# Fitting an antibody Fv to a Streptomyces DUF6968 protein

This site on the Streptomyces DUF6968 domain-containing protein poses a mixed chemical problem: charged groups, strand backbone and hydrophobic helix surfaces lie close together, and a binder must compensate for any water it strips from the polar parts. All structures and binding outcomes here are computed estimates, and none has been measured.

Target: MTGGSVVDIQLGEVIAHRDVVADRKDGSSFPVAVRLWAPRRDSDPAGDWVCPCRLDGLGESRVWMIHGIDAVQALQLAFVCLKGQLAAVAEEEGLTFTWLGESGLAPGDVLG

Starting Fv: VH: QVQLQQSGADLVRPGASVKLSCTASGFTLTIYDMHWVKQRPEQGLEWIGRINPLDGVTKYAPKFQDKATLTADTSSNTAYLQLSSLTSEDTAVYYCGREESPTSWGQGTTLTVSS VL: DIVMTQSQKLMSTSVGDRVSITCKASQIAYMLVAWYQQKPGQSPKPLIYLATVRHTGVPDRFTGSGSGTDFTLTINNVQSDDLADYFCLQDASVRYTFGAGTKLELK

Modelled complex:
Amino acid sequence: MTGGSVVDIQLGEVIAHRDVVADRKDGSSFPVAVRLWAPRRDSDPAGDWVCPCRLDGLGESRVWMIHGIDAVQALQLAFVCLKGQLAAVAEEEGLTFTWLGESGLAPGDVLG
Amino acid sequence: QVQLQQSGADLVRPGASVKLSCTASGFTLTIYDMHWVKQRPEQGLEWIGRINPLDGVTKYAPKFQDKATLTADTSSNTAYLQLSSLTSEDTAVYYCGREESPTSWGQGTTLTVSS
Amino acid sequence: DIVMTQSQKLMSTSVGDRVSITCKASQIAYMLVAWYQQKPGQSPKPLIYLATVRHTGVPDRFTGSGSGTDFTLTINNVQSDDLADYFCLQDASVRYTFGAGTKLELK
């Protein structure tokens, strides 16, 4: 089960993940997962650093490939992307989040 | 270097179908979603949709849902845009792009639909 | 879908000027906006992503600003090589949308 998906194998090591619950206004809830993979050099020798990141459970799931001049910047920008994406969906669908038993959280409370 | 090489210009008749190609070099068509964009003469860019080459999952803009079909063949490192039931409204340049922030685009393919 | 509005379709400028191209989203797009440059006969070239981050190799006279719904691409010290069409793009929605574009031309 661990490392079973083709995507996981090609992306390497997950360095951060967080599972939260998304709460709808109608009282229903569903799981949302945040994952980041280790920043790496693009296969192009002249390429940037890339930090892959993902949100699962919000309908369509995909991997964002976030570029930065180095690993630190790529990681920082991956968090910016994840927060923005989470916030956009939360606004569109009227969601708040529950993490570790604390409810009513905004996207910024989930990802810092 | 990383490149997206698109198929050459094509001239087709109304009512036909066409399949445009976008071949990747310098990277493997795997984890990056691939996007397609349309640009009519003197008009802006319209997003057609995207595909994940690993699982084939697609997402389309509503106006292209019944017009476009996206596929990818990882063994040939190529993404495809098929357009059906062609009309003069489909005359445009079509770009493929690799999902990243910001997206990297291929050189474009000019499609002309003419009687 | 999120509508991206570039209110100026055509802007005339002179070499050395400062130009600001605006893009307004119909819904909050947060930082999820990119800017592209397109010259005649060429594909779009990336300039800015995540509203403010210059793509590698982009001169620092290009700056992106804004968050939420109002975004600006500023070109300081315009050069003749900067005469092109400029498009904003949002990727805050599952479906991308572009602004209609702003053409920058020389007076």

Numbering is sequential along each chain, not by an antibody scheme. Binder residues carry VH or VL, and unprefixed residues belong to the target. Each trial modifies the incumbent, the best design so far, and is compared with it.

## The helix face and the N-terminal patch

Trial 1 combines VH E99N with VL Y30H, VL L50E and VL V53L, and is predicted to bind far worse. No reliable pose emerges. In the starting design, VH E99 pairs with R62 and VL L50 rests on L77 and C81, so removing one charge and placing another on a hydrophobic patch are both plausible costs.

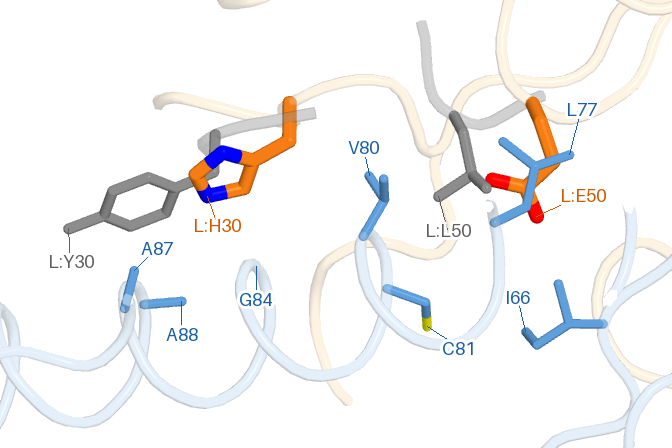
VL Y30H and VL L50E near L77, C81 and A87, with old side chains gray, new ones orange and target residues blue. The close-ups each come from a single predicted structure, whose polar contacts are dashed; the description keeps to bonds found in a majority of the models.

Trial 2 makes VH T28D and VH L54D, and the modelled interaction gets stronger. VH D28 gains a hydrogen bond to Q10, while VH D54 keeps the leucine's contact with V7 but gives up V6. Elsewhere, VH D33 forms a salt bridge with R62 as VH R98 loses its bridge to D42. The new polar contacts may outweigh the losses, and both substitutions carry forward.

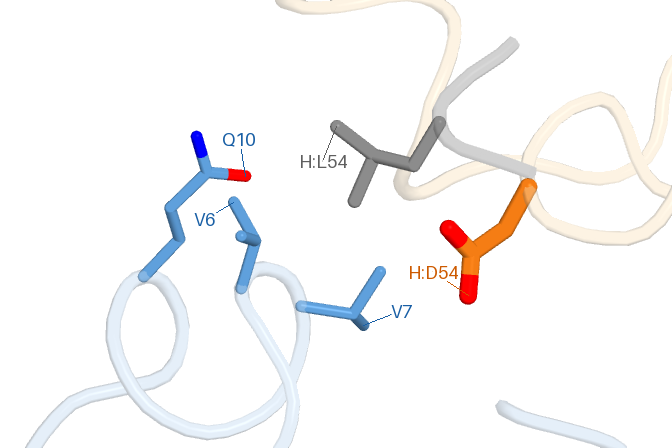
VH L54D beside V6, V7 and Q10.

Trial 3, with VH D28V, VH R50L, VH E99D and VL L50M, scores far below the incumbent. The complex cannot be placed with confidence. Valine cannot keep the side-chain hydrogen bond to Q10, leucine cannot replace the VH R50 salt bridge to E60, and the shorter VH D99 may struggle to reach R62.

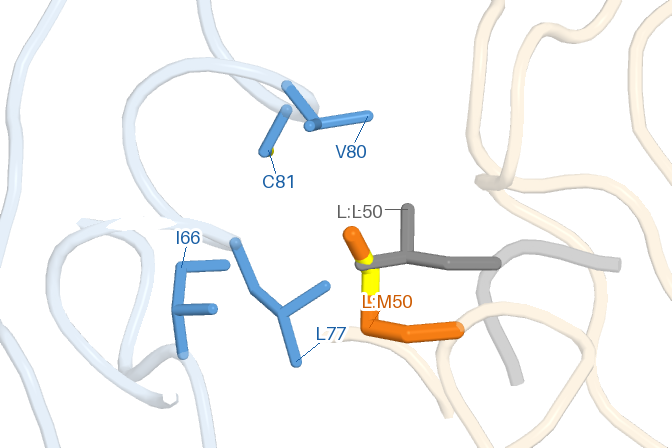
VL L50M among I66, L77, V80 and C81.

In trial 4, VL Y30I and VL L50N are predicted to weaken binding greatly. Without a dependable pose, only the old contacts offer clues. Isoleucine lacks the hydroxyl that VL Y30 can offer E91 and the A87 backbone, and asparagine brings a polar amide to the L77 patch.

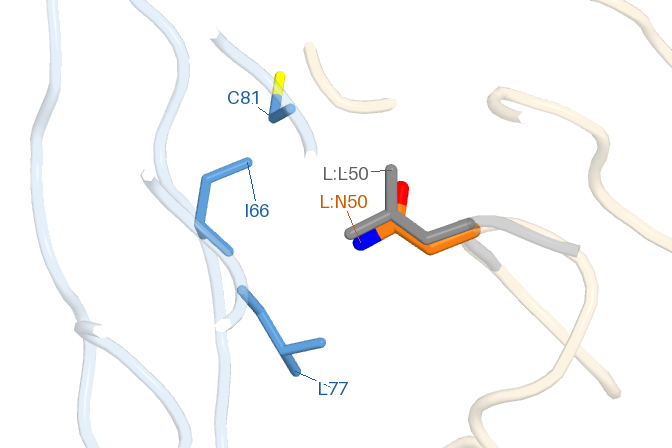
VL L50N, overlaid on the incumbent's pose, with I66, L77 and C81.

Trial 5 introduces VH D28N, VH I31S, VL Y49R and VL Y96W, and the modelled interaction gets weaker. Hydrogen bonds from VH D28 to Q10 and VL Y96 to R62 disappear, and VH S31 only grazes the surface that isoleucine covered. VL R49 still bonds to the H67 backbone but leaves L77. New contacts elsewhere apparently fail to compensate.

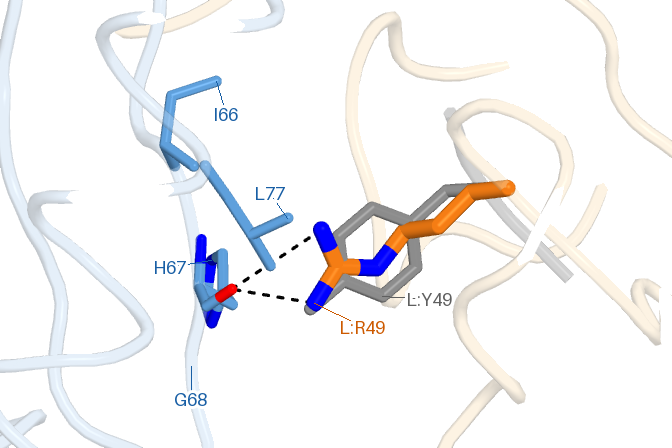
VL Y49R beside H67, G68 and L77.

Trial 6 pairs VH I31L with VL D91S and is predicted to bind better. Both positions keep their partners: V7, Q10 and M65 for VH L31, and Q85 for the VL S91 backbone. Meanwhile, VH N52 gains a hydrogen bond to the S61 backbone and VH E99 settles against W64, suggesting a subtly improved fit. This becomes the incumbent.

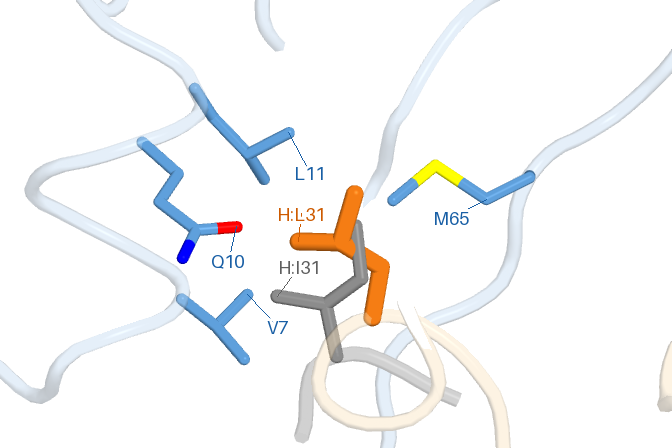
VH I31L among V7, Q10, L11 and M65.

## Around L77 and V80

Trial 7 tries VH L31T and VL L50F, and scores below the incumbent. Phenylalanine adds I66 and V80 to the leucine's contacts, but threonine loses Q10 and only brushes V7 and M65. VH E100 also loses its hydrogen bond to H67. Broader packing on one patch seems not to repay these losses.

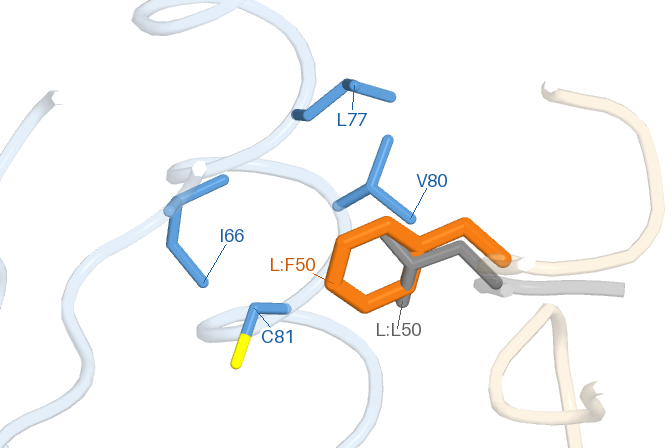
VL L50F with I66, L77, V80 and C81.

With VL L50E and VL Y96W in trial 8, the modelled interaction gets much weaker. There is no trustworthy pose to inspect. Burying a carboxylate against L77 and C81 would probably be costly, and tryptophan lacks the hydroxyl that VL Y96 offers R62.

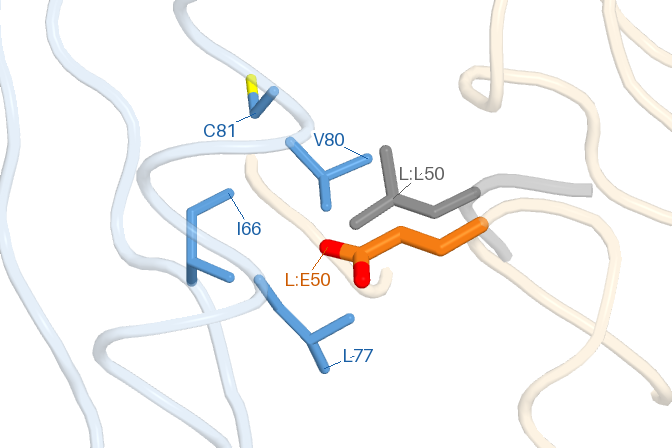
VL L50E, superimposed on the incumbent's pose, near L77, V80 and C81.

Trial 9 makes VL M31K and VL V53A, leaving predicted binding about the same. Lysine still lies against V80, presumably through its aliphatic stem, and alanine still reaches L77. Both positions appear to have some latitude, but the incumbent stays.

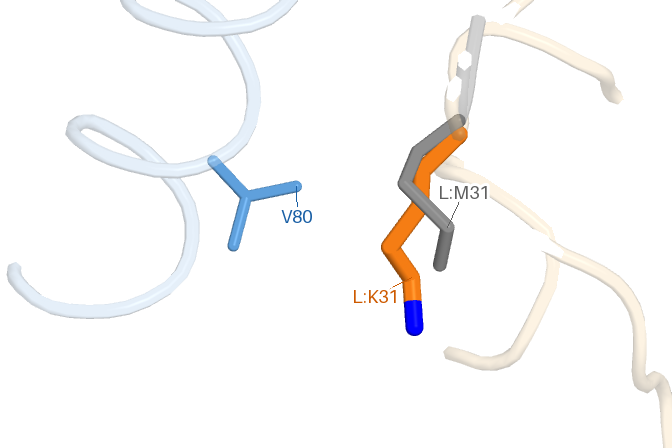
VL M31K beside V80.

## The rim and the strand around M65

Trial 10 brings in VH G26V and VL S93Q, and is predicted to bind far worse. Valine, like glycine, only skims S43, while glutamine makes fuller contact with E92 and VL Y30 loses G84. These modest shifts do not explain so large a drop.

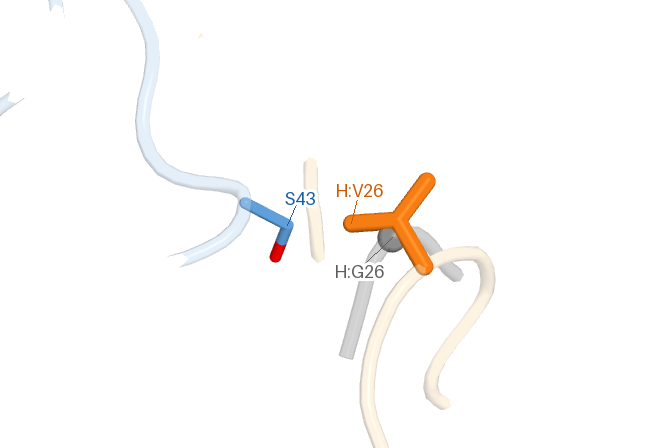
VH G26V near S43.

In trial 11, VH R50L, VH E100N, VL L50T and VL S93A together score far below the incumbent. The pose is uncertain, so the cause is too. The set removes the charge facing E60, alters the hydrogen-bond partner of H67 and shortens the side chain covering L77 and C81.

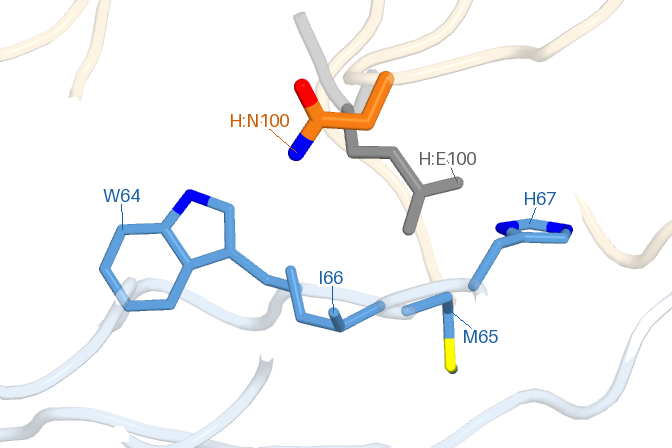
VH E100N, placed on the incumbent's pose, alongside W64, M65, I66 and H67.

Trial 12 combines VH T30I, VH P102A, VH T103V and VL V53A, and is predicted to strengthen binding. VH I30 lies against V7, whereas threonine met V6. VL A53 retains L77, and VH D28 loses its bond to Q10.

Neither VH A102 nor VH V103 makes steady target contact, yet their neighbour VH S101 gains hydrogen bonds to the backbone of M65 and H67, including a main-chain pairing with M65. Removing the proline may let CDR-H3 align with the strand, although no variant isolates that effect. All four substitutions carry forward.

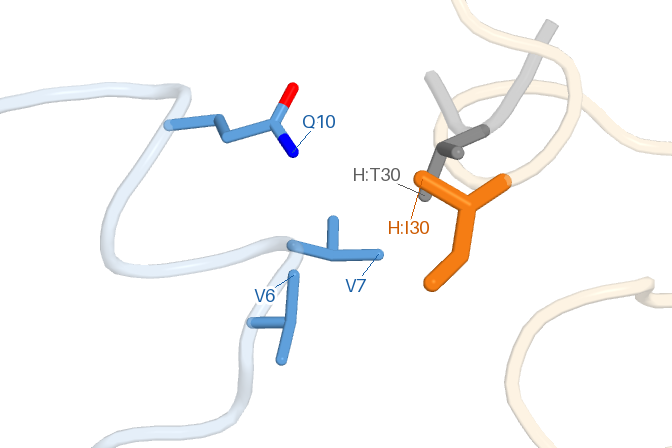
VH T30I beside V6, V7 and Q10.

## Across the helices and strand

Trial 13 makes VH D54L and VL L50M, and the modelled interaction gets weaker. The restored VH L54 still touches V7, while methionine trades L77 for V80. VL A53 also loses L77, VH E99 leaves W64, and VH S101 loses a hydrogen bond to M65. Hydrophobicity alone seems insufficient to preserve the fit.

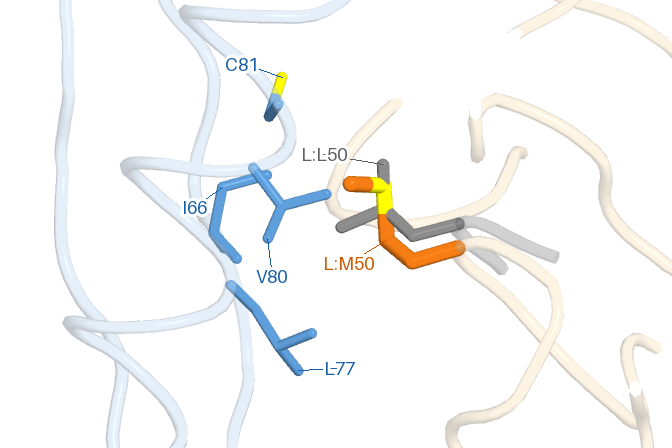
VL L50M near I66, L77, V80 and C81.

Trial 14, with VH D28F and VL S93A, scores about level with the incumbent and is not kept. Phenylalanine, like the aspartate it replaces, hardly meets Q10. Alanine gives up a hydrogen bond to E92, and VH I30 loses V7, which suggests that neither contact is essential here.

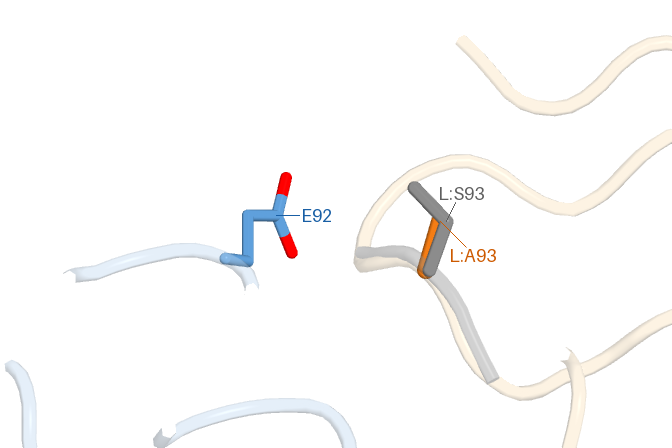
VL S93A beside E92.

Trial 15 introduces VH R50Y, VH N52F, VL Y30W and VL M31L, and is predicted to bind worse. The new rings all find packing partners, but the original side chains' salt bridge to E60 and hydrogen bonds to the S61 and A87 backbones are gone. VL L31 scarcely reaches V80. Although VH K59 takes up the E60 bridge, added bulk seems a poor exchange for these directional contacts.

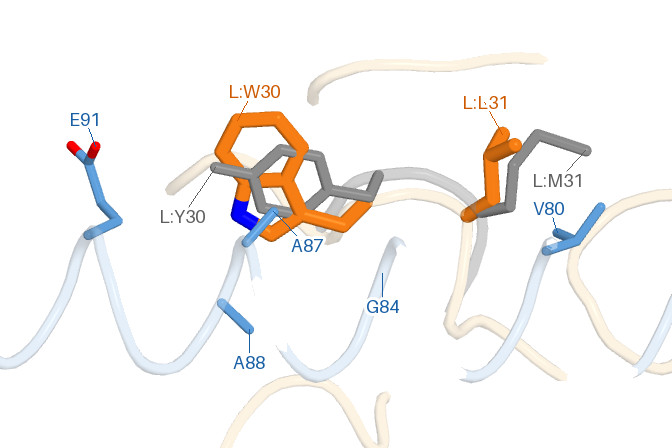
VL Y30W and VL M31L along V80, G84, A87, A88 and E91.

In trial 16, VH L31W, VH Y32R, VL L32F and VL A53G make the modelled interaction far weaker. No convincing pose results. Larger rings may crowd the surfaces around V7 and G84, arginine replaces the aromatic partner of M65, and glycine leaves no side chain for L77.

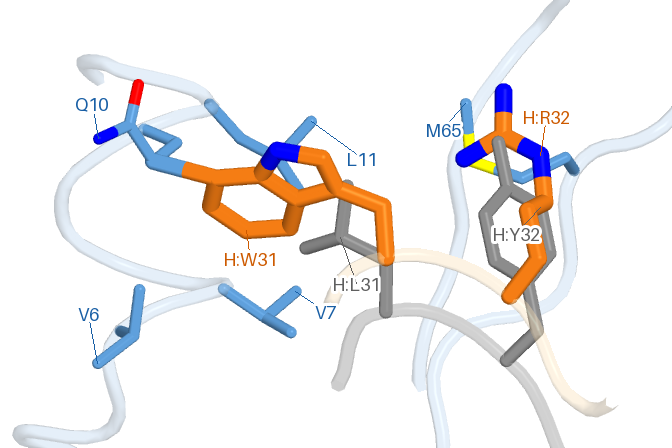
VH L31W and VH Y32R near V7, Q10 and M65.

Trial 17 combines VH D33N, VH D54E, VH S101N and VL Y30E, and scores below the incumbent. VH N33 loses the salt bridge to R62, and VH N101 keeps a hydrogen bond to H67 but none to M65. VL E30 gives up A88 and the bond to the A87 backbone. A new salt bridge from VH E54 to the target's R54 apparently cannot make up the difference.

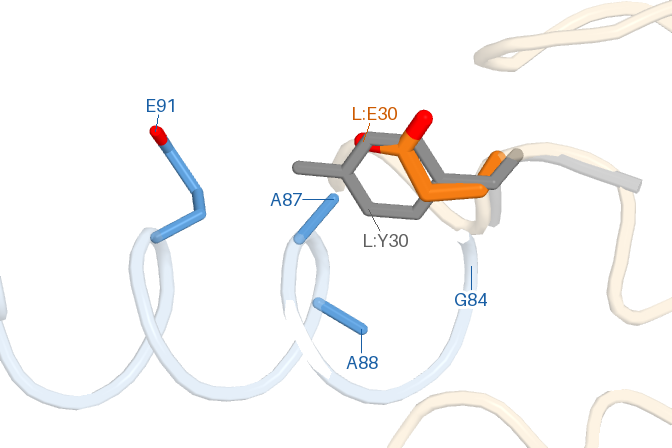
VL Y30E beside G84, A87, A88 and E91.

## What the target wants from a binder

The best design is the one from trial 12, which is predicted to bind far better than the start. It carries VH T28D, VH T30I, VH I31L, VH L54D, VH P102A, VH T103V, VL V53A and VL D91S.

Final Fv: VH: QVQLQQSGADLVRPGASVKLSCTASGFDLILYDMHWVKQRPEQGLEWIGRINPDDGVTKYAPKFQDKATLTADTSSNTAYLQLSSLTSEDTAVYYCGREESAVSWGQGTTLTVSS VL: DIVMTQSQKLMSTSVGDRVSITCKASQIAYMLVAWYQQKPGQSPKPLIYLATARHTGVPDRFTGSGSGTDFTLTINNVQSDDLADYFCLQSASVRYTFGAGTKLELK

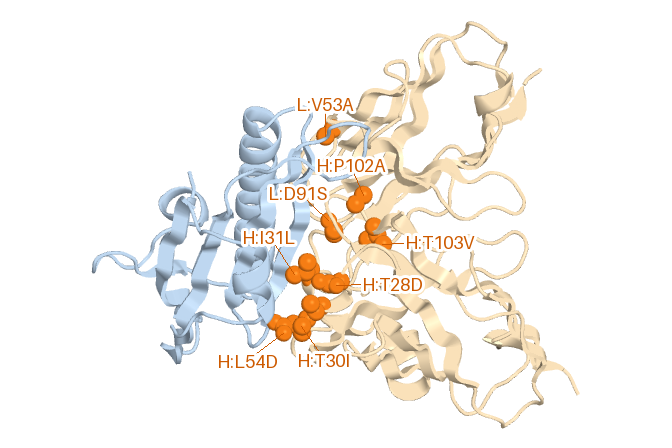
The final complex, with the target pale blue, the binder pale orange and side chains that differ from the start as orange spheres.

Along the strand, the predictions favor well-placed polar groups. VH D33 and VH E99 supply acids for R62, VL Y96 adds a hydrogen bond to it, and VH R50 offers E60 a positive charge. VH N52, VH S101 and VL Y49 bond to the target's backbone, with VH E100 also engaging H67.

On the hydrophobic patches, they favor medium aliphatic side chains, with VH L31 on V7 and VL L32 and VL L50 on the helix spanning L77 to Q85. Tyrosine suits VH 32 against M65 and VL 30 against A87. Every variant replacing VL L50 scores lower, although each also carries other substitutions. VH 28, VL 31 and VL 53 look more forgiving.

The predictions argue against putting polar or charged groups at VL 50, removing the partners of R62, or trading backbone hydrogen bonds for bulk. Because the substitutions come in groups, each of these single-position preferences remains an inference.